The target was an Hpt domain-containing protein from Fournierella sp.

Target sequence: MSENNYEALLGCGFDPKEALERFMNNQALLEKFLGKFLEDPTYSALCGAMERSDSAEAFRCVHTIKGVAGNLALHGLYDAACRLTETLRGAQSMEQAEQRGAGAAFDALCKQYTDTCDAIKSCIER

Starting nanobody (VHH), numbered sequentially rather than by an antibody scheme: EVQLVESGGGVVQPGGSLRLSCVASRISYKIYILAWYRQTPGNQRDWLATISLGGVADYADSVKGRFTVSRDNAKNTVYLQMNSLRPEDTALYYCRDYVRQYWGQGTLVTVSS

In silico complex, binder last:
């Protein structure tokens, strides 16, 4: 990726230096994994778990999203995933998670995911 | 499969107003964060506004002060109120659901004397 291609991703909190370091400074490998992120079904699974009020599955899904976002240095998404993770951690029901703010946290995660995916596409699907 | 359905488009004079609506094709599909976009021929869809489940809105500079996004959660409906319309607002208007990435088919707005 050129620095000009990172501009949309920088707005999402992407740290290209951190990401490249994790991928042994191999830009092609980093771009391959950014592309794989677009195909990862975990976000869709999270949405399904939220729709079914399955707080345990929602926790597992968002915890995975947090890990992937961290590995790719997608800090905006990572931070939103952390917030939703904490509302779901140890929750006995989705009602309890909602009392902790899971609805607002899920909204924020959906925004960050959408913006991040749109930015990745603009960077690698020229 | 769920589709979003826009309505409320039409022909108005410059300076006029329209209110667009967005609903899901299935009544059970809860709308969380949703955005409005528009598209002119030969161009990509342009973002206009986003509204969260809690009603917090954000706007593109080009429409700020003229357009207002709102929602009625009891009706699971999101609105776009468009005031002080100009000929350059002529476009196909779409809503986009950020949870499942659904798009509507669009509703046409024409601003013409």
């Amino acid at each position: 990726m050129s620095e000009n291609n990172y501009e949309a991703l920088l707005g999402c909190g992407f740290d290209p230096k951190e990401a490249l370091e994790r991928f042994m400074n191999n830009q092609a490998l980093l771009e391959k994994f950014l592309g794989k992120f677009l195909e990862d079904p975990t976000y869709s699974a999270l949405c399904g778990a939220m729709e079914r009020s399955d707080s345990a599955e929602a926790f597992r899904c968002v915890h995975t999203i947090k890990g992937v976002a961290g590995n790719l240095a997608l800090h905006g998404l990572y931070d939103a995933a952390c917030r939703l993770t904490e509302t779901l951690r140890g929750a006995q029901s989705m009602e309890q998670a909602e009392q902790r703010g899971a609805g607002a946290a899920f909204d924020a995660l959906c925004k960050q995911y959408t913006d991040t995916c749109d930015a990745i596409k603009s960077c690698i699907e020229r | 499969e769920v589709q979003l359905v826009e309505s409320g488009g039409g022909v108005v004079q410059p300076g006029g107003s329209l209110r667009l609506s967005c609903v899901a094709s299935r009544i059970s599909y809860k709308i969380y964060i949703l955005a409005w976009y528009r598209q002119t021929p030969g161009n990509q869809r342009d973002w206009l506004a986003t509204i969260s489940l809690g009603g917090v809105a954000d706007y593109a500079d080009s429409v700020k002060g003229r357009f207002t996004v709102s929602r009625d959660n009891a009706k699971n409906t999101v609105y776009l109120q468009m005031n002080s319309l100009r000929p350059e607002d002529t476009a196909l208007y779409y809503c986009r659901d950020y949870v499942r990435q659904y798009w509507g088919q669009g509703t046409l707005v024409t601003v013409s004397s």

All structures and binding outcomes below were predicted by a model, and none was measured experimentally.

The first variant carried Arg100Ser in the binder's CDR3. Arg100 formed a salt bridge with target Glu51, hydrogen-bonded to Ser44 and lay against Cys47. Computed against the running best, the starting design, the substitution was strongly negative for binding. The model could not place the variant with confidence, probably because serine lacks both the charge and the reach to pair with Glu51.

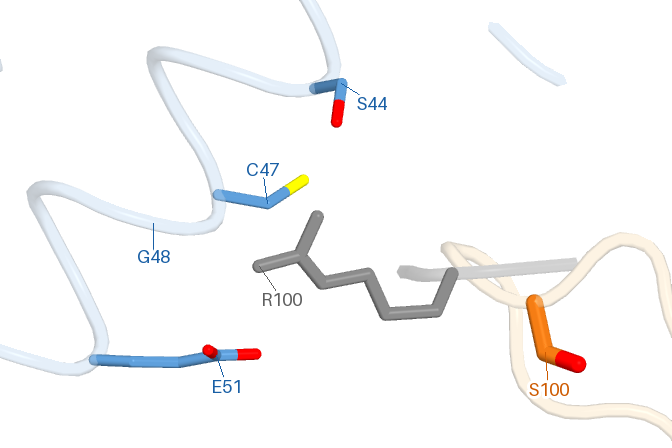
Arg100Ser overlaid on the earlier pose near target Ser44, Cys47 and Glu51, with the old side chain gray, the new one orange and target residues blue. Each close-up shows one of several predicted models, with close polar atoms joined by dashes; the text follows the consensus of the predictions, so the two can differ.

Tyr29Glu altered a CDR1 residue that only grazed target Glu51. The predicted verdict was a severely impaired binder. No reliable pose emerged. So marginal a contact explained little, although a new negative charge near Glu51 may have been repelled.

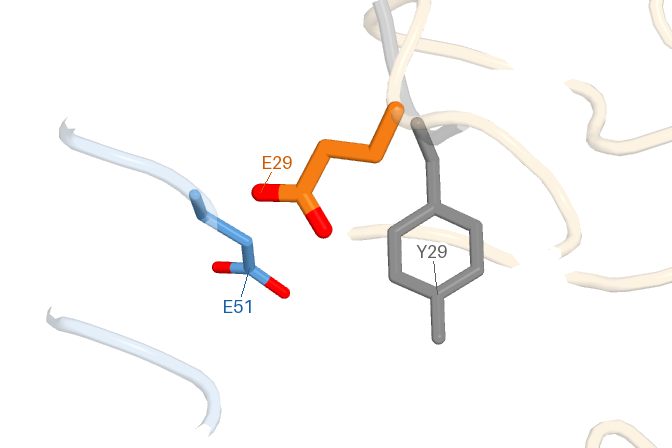
Tyr29Glu overlaid on the earlier pose near target Glu51.

Tyr98Phe removed a hydroxyl group from CDR3. Tyr98 rested against target Cys110, Lys111 and Thr114, and its backbone hydrogen-bonded to Tyr43. The variant was predicted to bind far less strongly than the running best, and its position on the target was uncertain. A wholly nonpolar ring may have suited this partly polar patch poorly, but no hydrogen bond to the hydroxyl was seen that would account for the loss.

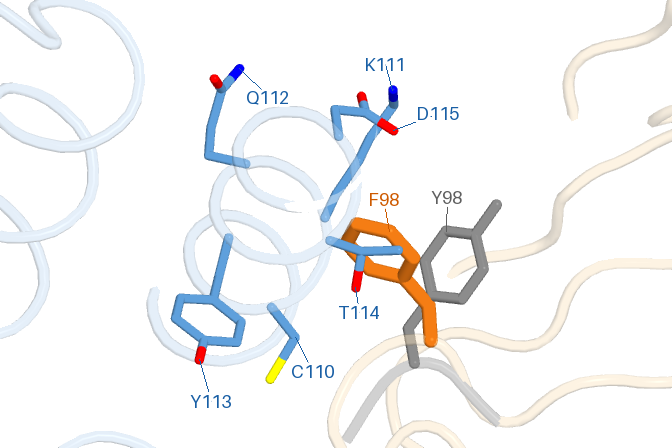
Tyr98Phe overlaid on the earlier pose near target Cys110, Lys111 and Thr114.

Lys30Asn was next combined with Tyr98Phe. Lys30, in CDR1, had no persistent target contact, while Tyr98 met target Tyr43, Cys110, Lys111 and Thr114. Per the model, binding moved sharply downward, without a dependable pose. Tyr98Phe had done the same alone, so the effect of Asn30 could not be judged.

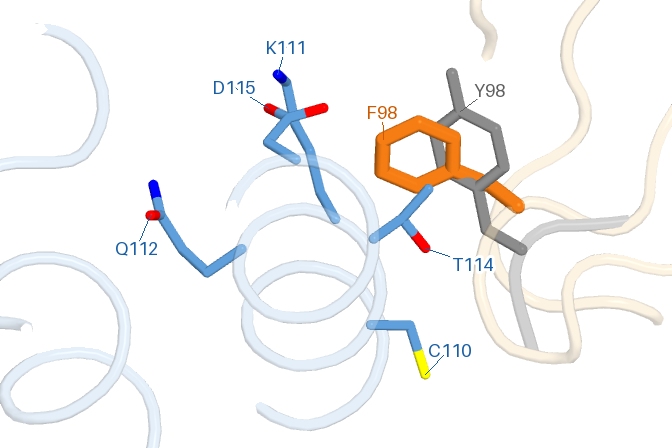
Tyr98Phe, from the double variant, overlaid on the earlier pose near target Cys110, Lys111 and Thr114.

Tyr32Ser and Arg96Ser shortened two side chains at once. Tyr32, in CDR1, leaned on target Phe106 and Asp107, and Arg96, in CDR3, formed a salt bridge with target Asp118. Predicted binding fell steeply, and the model settled on no clear arrangement. Losing either the aromatic packing or the charge pair could have been responsible.

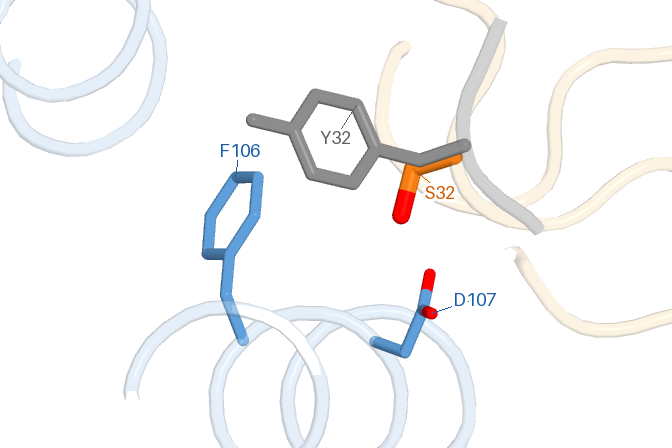
Tyr32Ser, from the double variant, overlaid on the earlier pose near target Phe106 and Asp107.

Arg96Tyr changed only the residue paired with target Asp118. Computed against the running best, it was heavily unfavorable for binding, and the complex could not be modelled confidently. Tyrosine is large but uncharged, which suggested that Asp118 needed a positive partner and that bulk was no substitute.

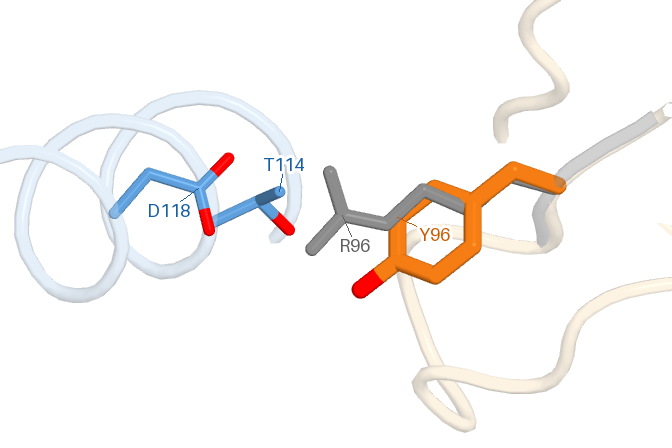
Arg96Tyr overlaid on the earlier pose near target Thr114 and Asp118.

Gln101Arg replaced a CDR3 residue that hydrogen-bonded to target Thr114. The model's verdict was a much poorer binder, with no trustworthy pose. The longer arginine may have been unable to keep that bond, and it would have added a positive charge close to the binder's own Arg96 and Arg100.

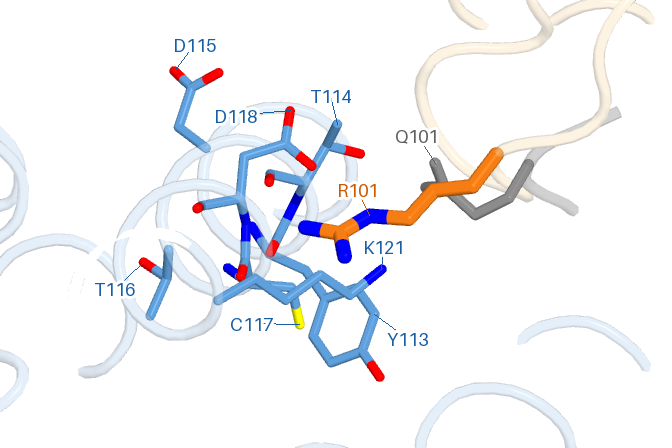
Gln101Arg overlaid on the earlier pose near target Thr114, Asp115 and Asp118.

Another variant joined Tyr98Phe with Val99Pro. Both original residues made backbone hydrogen bonds to target Tyr43. Tyr98 also covered target Cys110, Lys111 and Thr114, while Val99 touched Cys47 and Phe106. This variant was expected to bind much more weakly than the running best, and its placement was unresolved. Since Phe98 alone was enough for such a result, little could be inferred about the proline.

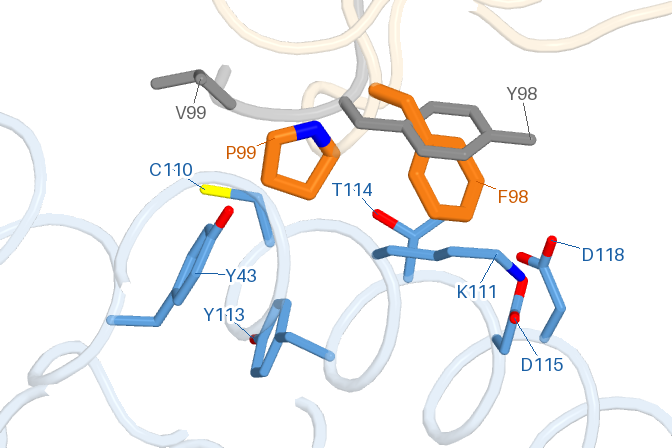
Tyr98Phe and Val99Pro overlaid on the earlier pose near target Tyr43, Cys110, Lys111 and Thr114.

Leu53Gly removed a side chain in CDR2, at a position whose backbone hydrogen-bonded to target Asp107. Modelled binding moved downward relative to the running best. Gly53 kept the bond, and binder Ser52 now rested against Asp107. However, binder Ile33 lost its backbone bond to Asp107 and its contact with Lys111, and Arg100 came away from target Cys47. The flexible glycine may have loosened the support for neighboring loops. The starting design remained the running best.

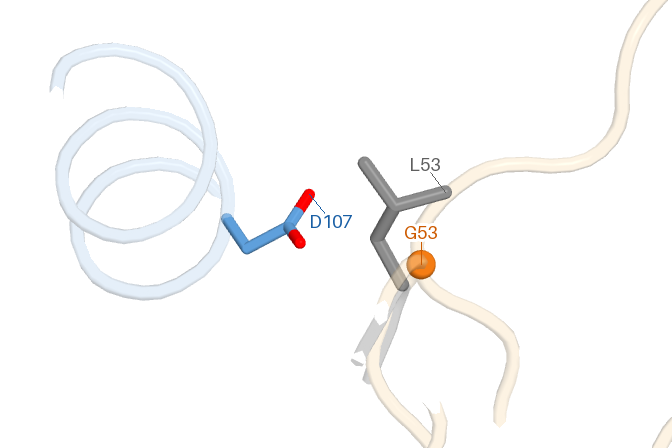
Leu53Gly beside target Asp107.

Leu34Met was then paired with Val99Pro. Leu34, in CDR1, had no lasting contact with the target. Val99 sat against target Cys47 and Phe106 and made a backbone hydrogen bond to Tyr43. Predicted binding went up, and this variant became the running best. Pro99 lost the hydrogen bond and nestled against target Phe106 and Cys110, while binder Arg26 gained a salt bridge with target Glu51. Met34 also stayed clear of the target. Proline may have stiffened CDR3 against a hydrophobic patch, or methionine may have adjusted the binder's internal packing, and the two effects could not be separated.

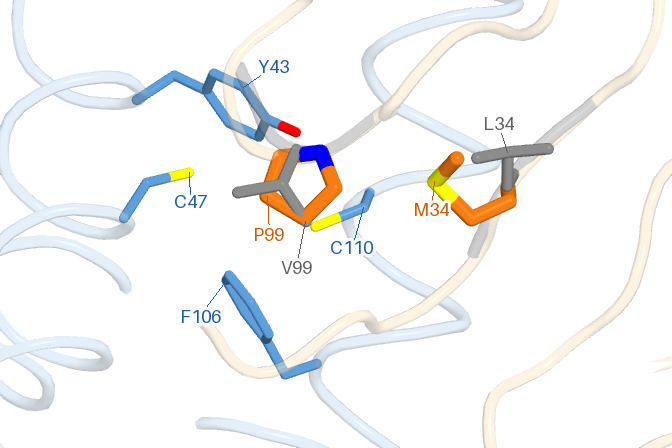
Val99Pro and Leu34Met, with target Tyr43, Cys47, Phe106 and Cys110.

Tyr98Phe was tested on this new background, where Tyr98 still contacted target Tyr43, Cys110, Lys111 and Thr114. The computed effect on binding was strongly negative, and again no credible pose was found. The poor tolerance of phenylalanine thus persisted with Met34 and Pro99 in place.

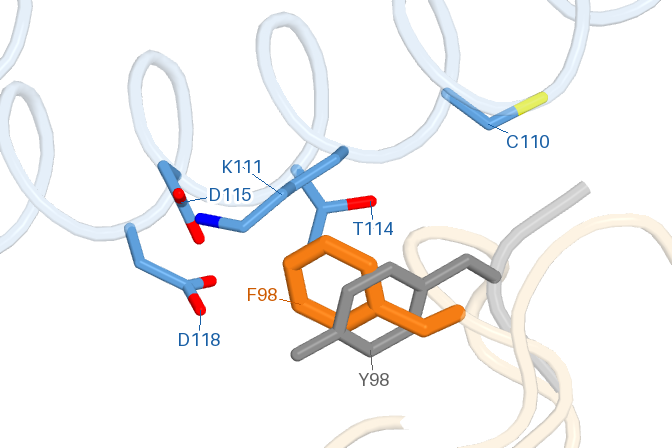
Tyr98Phe overlaid on the earlier pose near target Cys110, Lys111 and Thr114.

Tyr98Leu put a smaller, branched side chain in place of the ring lying on target Cys110, Lys111 and Thr114. The predicted verdict was an improved binder, which became the running best. Leu98 kept the backbone bond to target Tyr43 and the contacts with Lys111 and Thr114, but gave up Cys110. Binder Ile33 shifted from Lys111 to Cys110, framework Trp47 reached Lys111, and the salt bridge from binder Arg26 to Glu51 disappeared. The hydroxyl was evidently dispensable once the ring was gone too. Leucine probably left room for its neighbors to repack, which phenylalanine, nearly as large as tyrosine, would not have done.

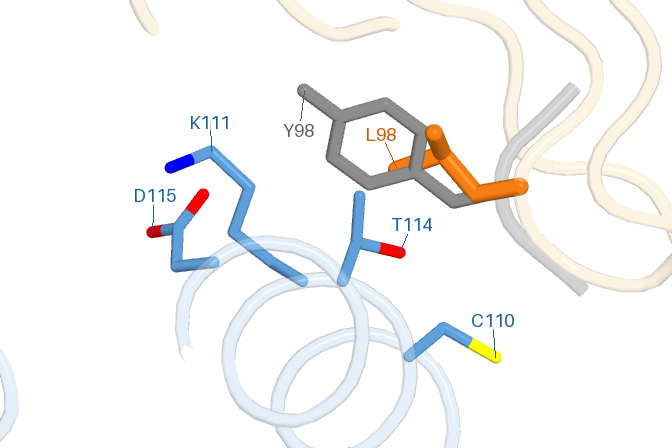
Tyr98Leu beside target Cys110, Lys111 and Thr114.

Ile33Asn and Ser52His were introduced together. Ile33, in CDR1, lay against target Asp107 and Cys110, and Ser52, in CDR2, just brushed Asp107. The variant was predicted to bind far less strongly than the running best and could not be positioned reliably. Asparagine may have spoiled a nonpolar contact, or histidine may have crowded Asp107.

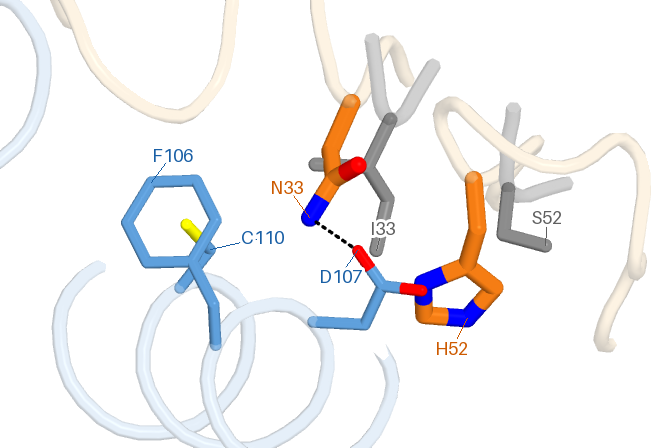
Ile33Asn and Ser52His, with target Phe106, Asp107 and Cys110.

Lys30Asn was combined with the reversion Pro99Val. In the running best, Lys30 now touched target Glu51 and Pro99 touched target Cys47. Per the model, binding moved far downward. Asn30 made no steady contact, whereas Val99 met both Cys47 and Phe106. Loss of the positive lysine beside Glu51, loss of proline's rigidity, or both could have outweighed that extra packing.

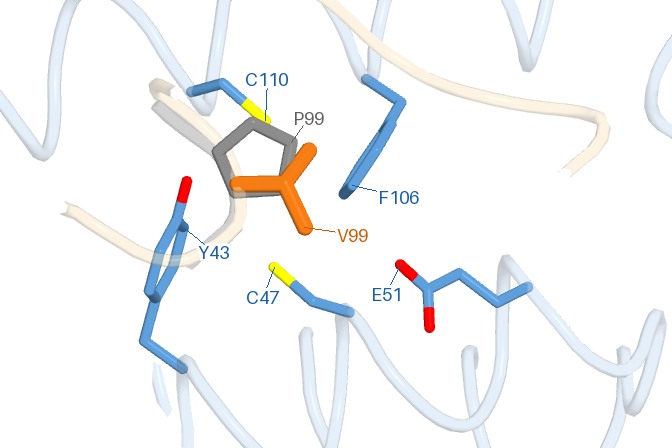
Pro99Val, from the double variant, beside target Cys47, Phe106 and Cys110.

Ser52Asn accompanied Leu98Phe. Ser52 was at the edge of contact with target Asp107, and Leu98 held its backbone bond to Tyr43 while lying on Lys111 and Thr114. Expected binding dropped sharply, with no well-defined pose. This matched the earlier variants carrying Phe98, although Asn52 may also have contributed.

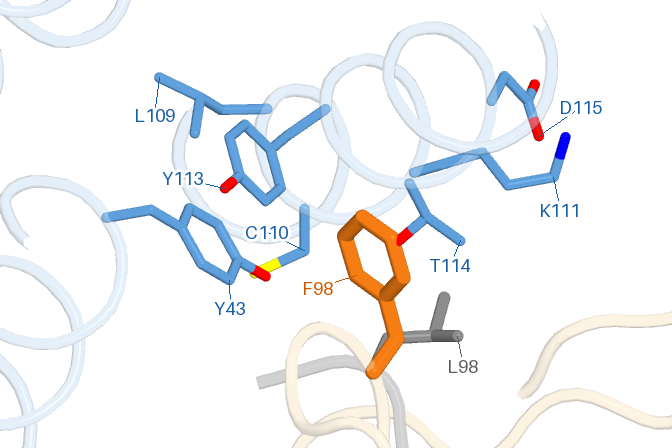
Leu98Phe, from the double variant, overlaid on the earlier pose near target Tyr43, Lys111 and Thr114.

Ser28Gln lengthened a CDR1 residue that scarcely reached target Glu51. Computed against the running best, it was negative for binding. Gln28 had no consistent target contact, and the loss of so faint an interaction did not explain the decline.

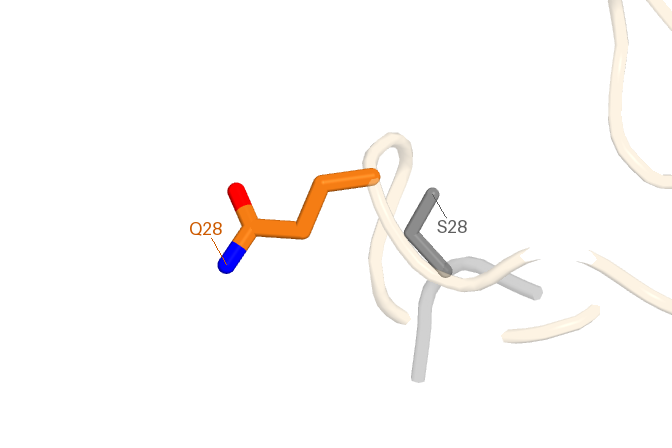
Ser28Gln, with no target residue close enough to be drawn.

Ile33Glu and Leu98Arg placed charges at two hydrophobic positions. Ile33 contacted target Asp107 and Cys110, and Leu98 contacted Tyr43, Lys111 and Thr114. The modelled verdict was a greatly weakened binder, with no convincing pose. Glu33 would have faced the acidic Asp107 and Arg98 the basic Lys111, so like-charge repulsion was plausible at either site.

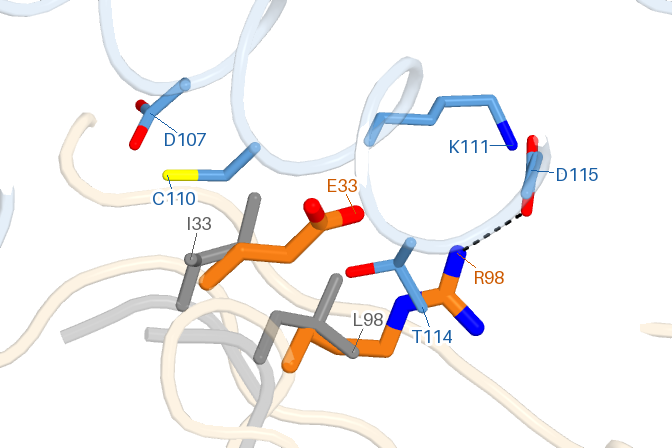
Ile33Glu and Leu98Arg, with target Asp107, Cys110, Lys111 and Thr114.

Ile31Asp was tried with Ser52His. Ile31, in CDR1, fitted among target Cys47, Met50, Glu51 and Phe106, while Ser52 lightly touched Asp107. The variant was predicted to bind much less strongly than the running best, and its orientation was uncertain. Burying a carboxylate in a largely nonpolar patch beside Glu51 would probably be costly, but His52, present in an earlier unfavorable pair, could equally have been responsible.

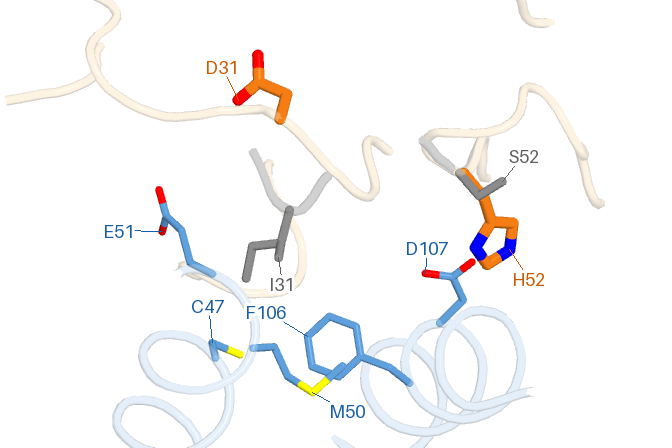
Ile31Asp and Ser52His overlaid on the earlier pose near target Cys47, Met50, Glu51, Phe106 and Asp107.

Ser52Pro changed only the CDR2 residue that skimmed target Asp107. Per the model, binding moved downward. Pro52 made fuller contact with Asp107, so lost packing was not the explanation. Its ring may instead have constrained the loop unfavorably.

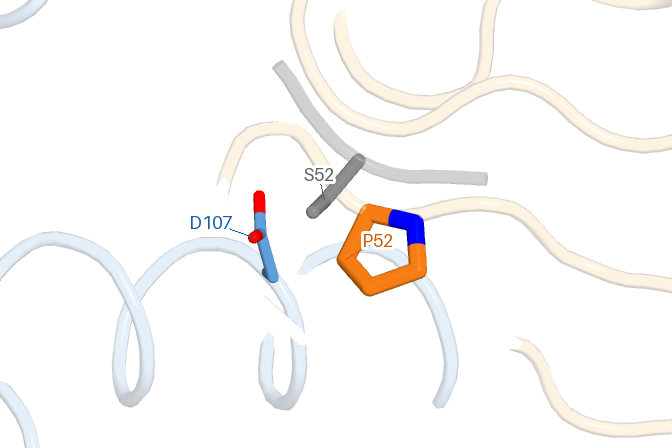
Ser52Pro beside target Asp107.

The best design overall carried Leu34Met, Tyr98Leu and Val99Pro. It was predicted to bind far better than the starting design, although its interface was modelled with only moderate confidence.

Final sequence: EVQLVESGGGVVQPGGSLRLSCVASRISYKIYIMAWYRQTPGNQRDWLATISLGGVADYADSVKGRFTVSRDNAKNTVYLQMNSLRPEDTALYYCRDLPRQYWGQGTLVTVSS

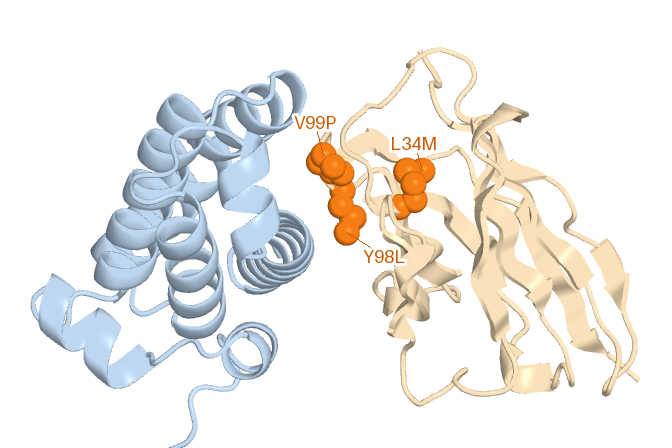
The final complex, with the target pale blue, the binder pale orange and the side chains that differ from the start as orange spheres.

The predictions favored a binder that laid nonpolar side chains on the target's helices and met the flanking acidic residues with positive charges. Binder Ile31 covered the patch around target Cys47, Met50 and Phe106, Ile33 met Asp107 and Cys110, and framework Trp47 met Lys111. At binder position 98, leucine was preferred against target Lys111 and Thr114, with its backbone bonded to Tyr43. Pro99, on target Cys47, was favored in combination with Met34. On the flanks, binder Arg96 paired with Asp118, Arg100 and Lys30 engaged Glu51, and the neutral amide of Gln101 bonded to Thr114.

The predictions disfavored removing either of those arginines, and argued against phenylalanine at binder position 98, arginine at 101, glutamate at 29, glutamine at 28, glycine at 53 and proline at 52. Polar or charged residues at 31 and 33, arginine at 98 and histidine or asparagine at 52 also fared poorly, but were tested only alongside other substitutions.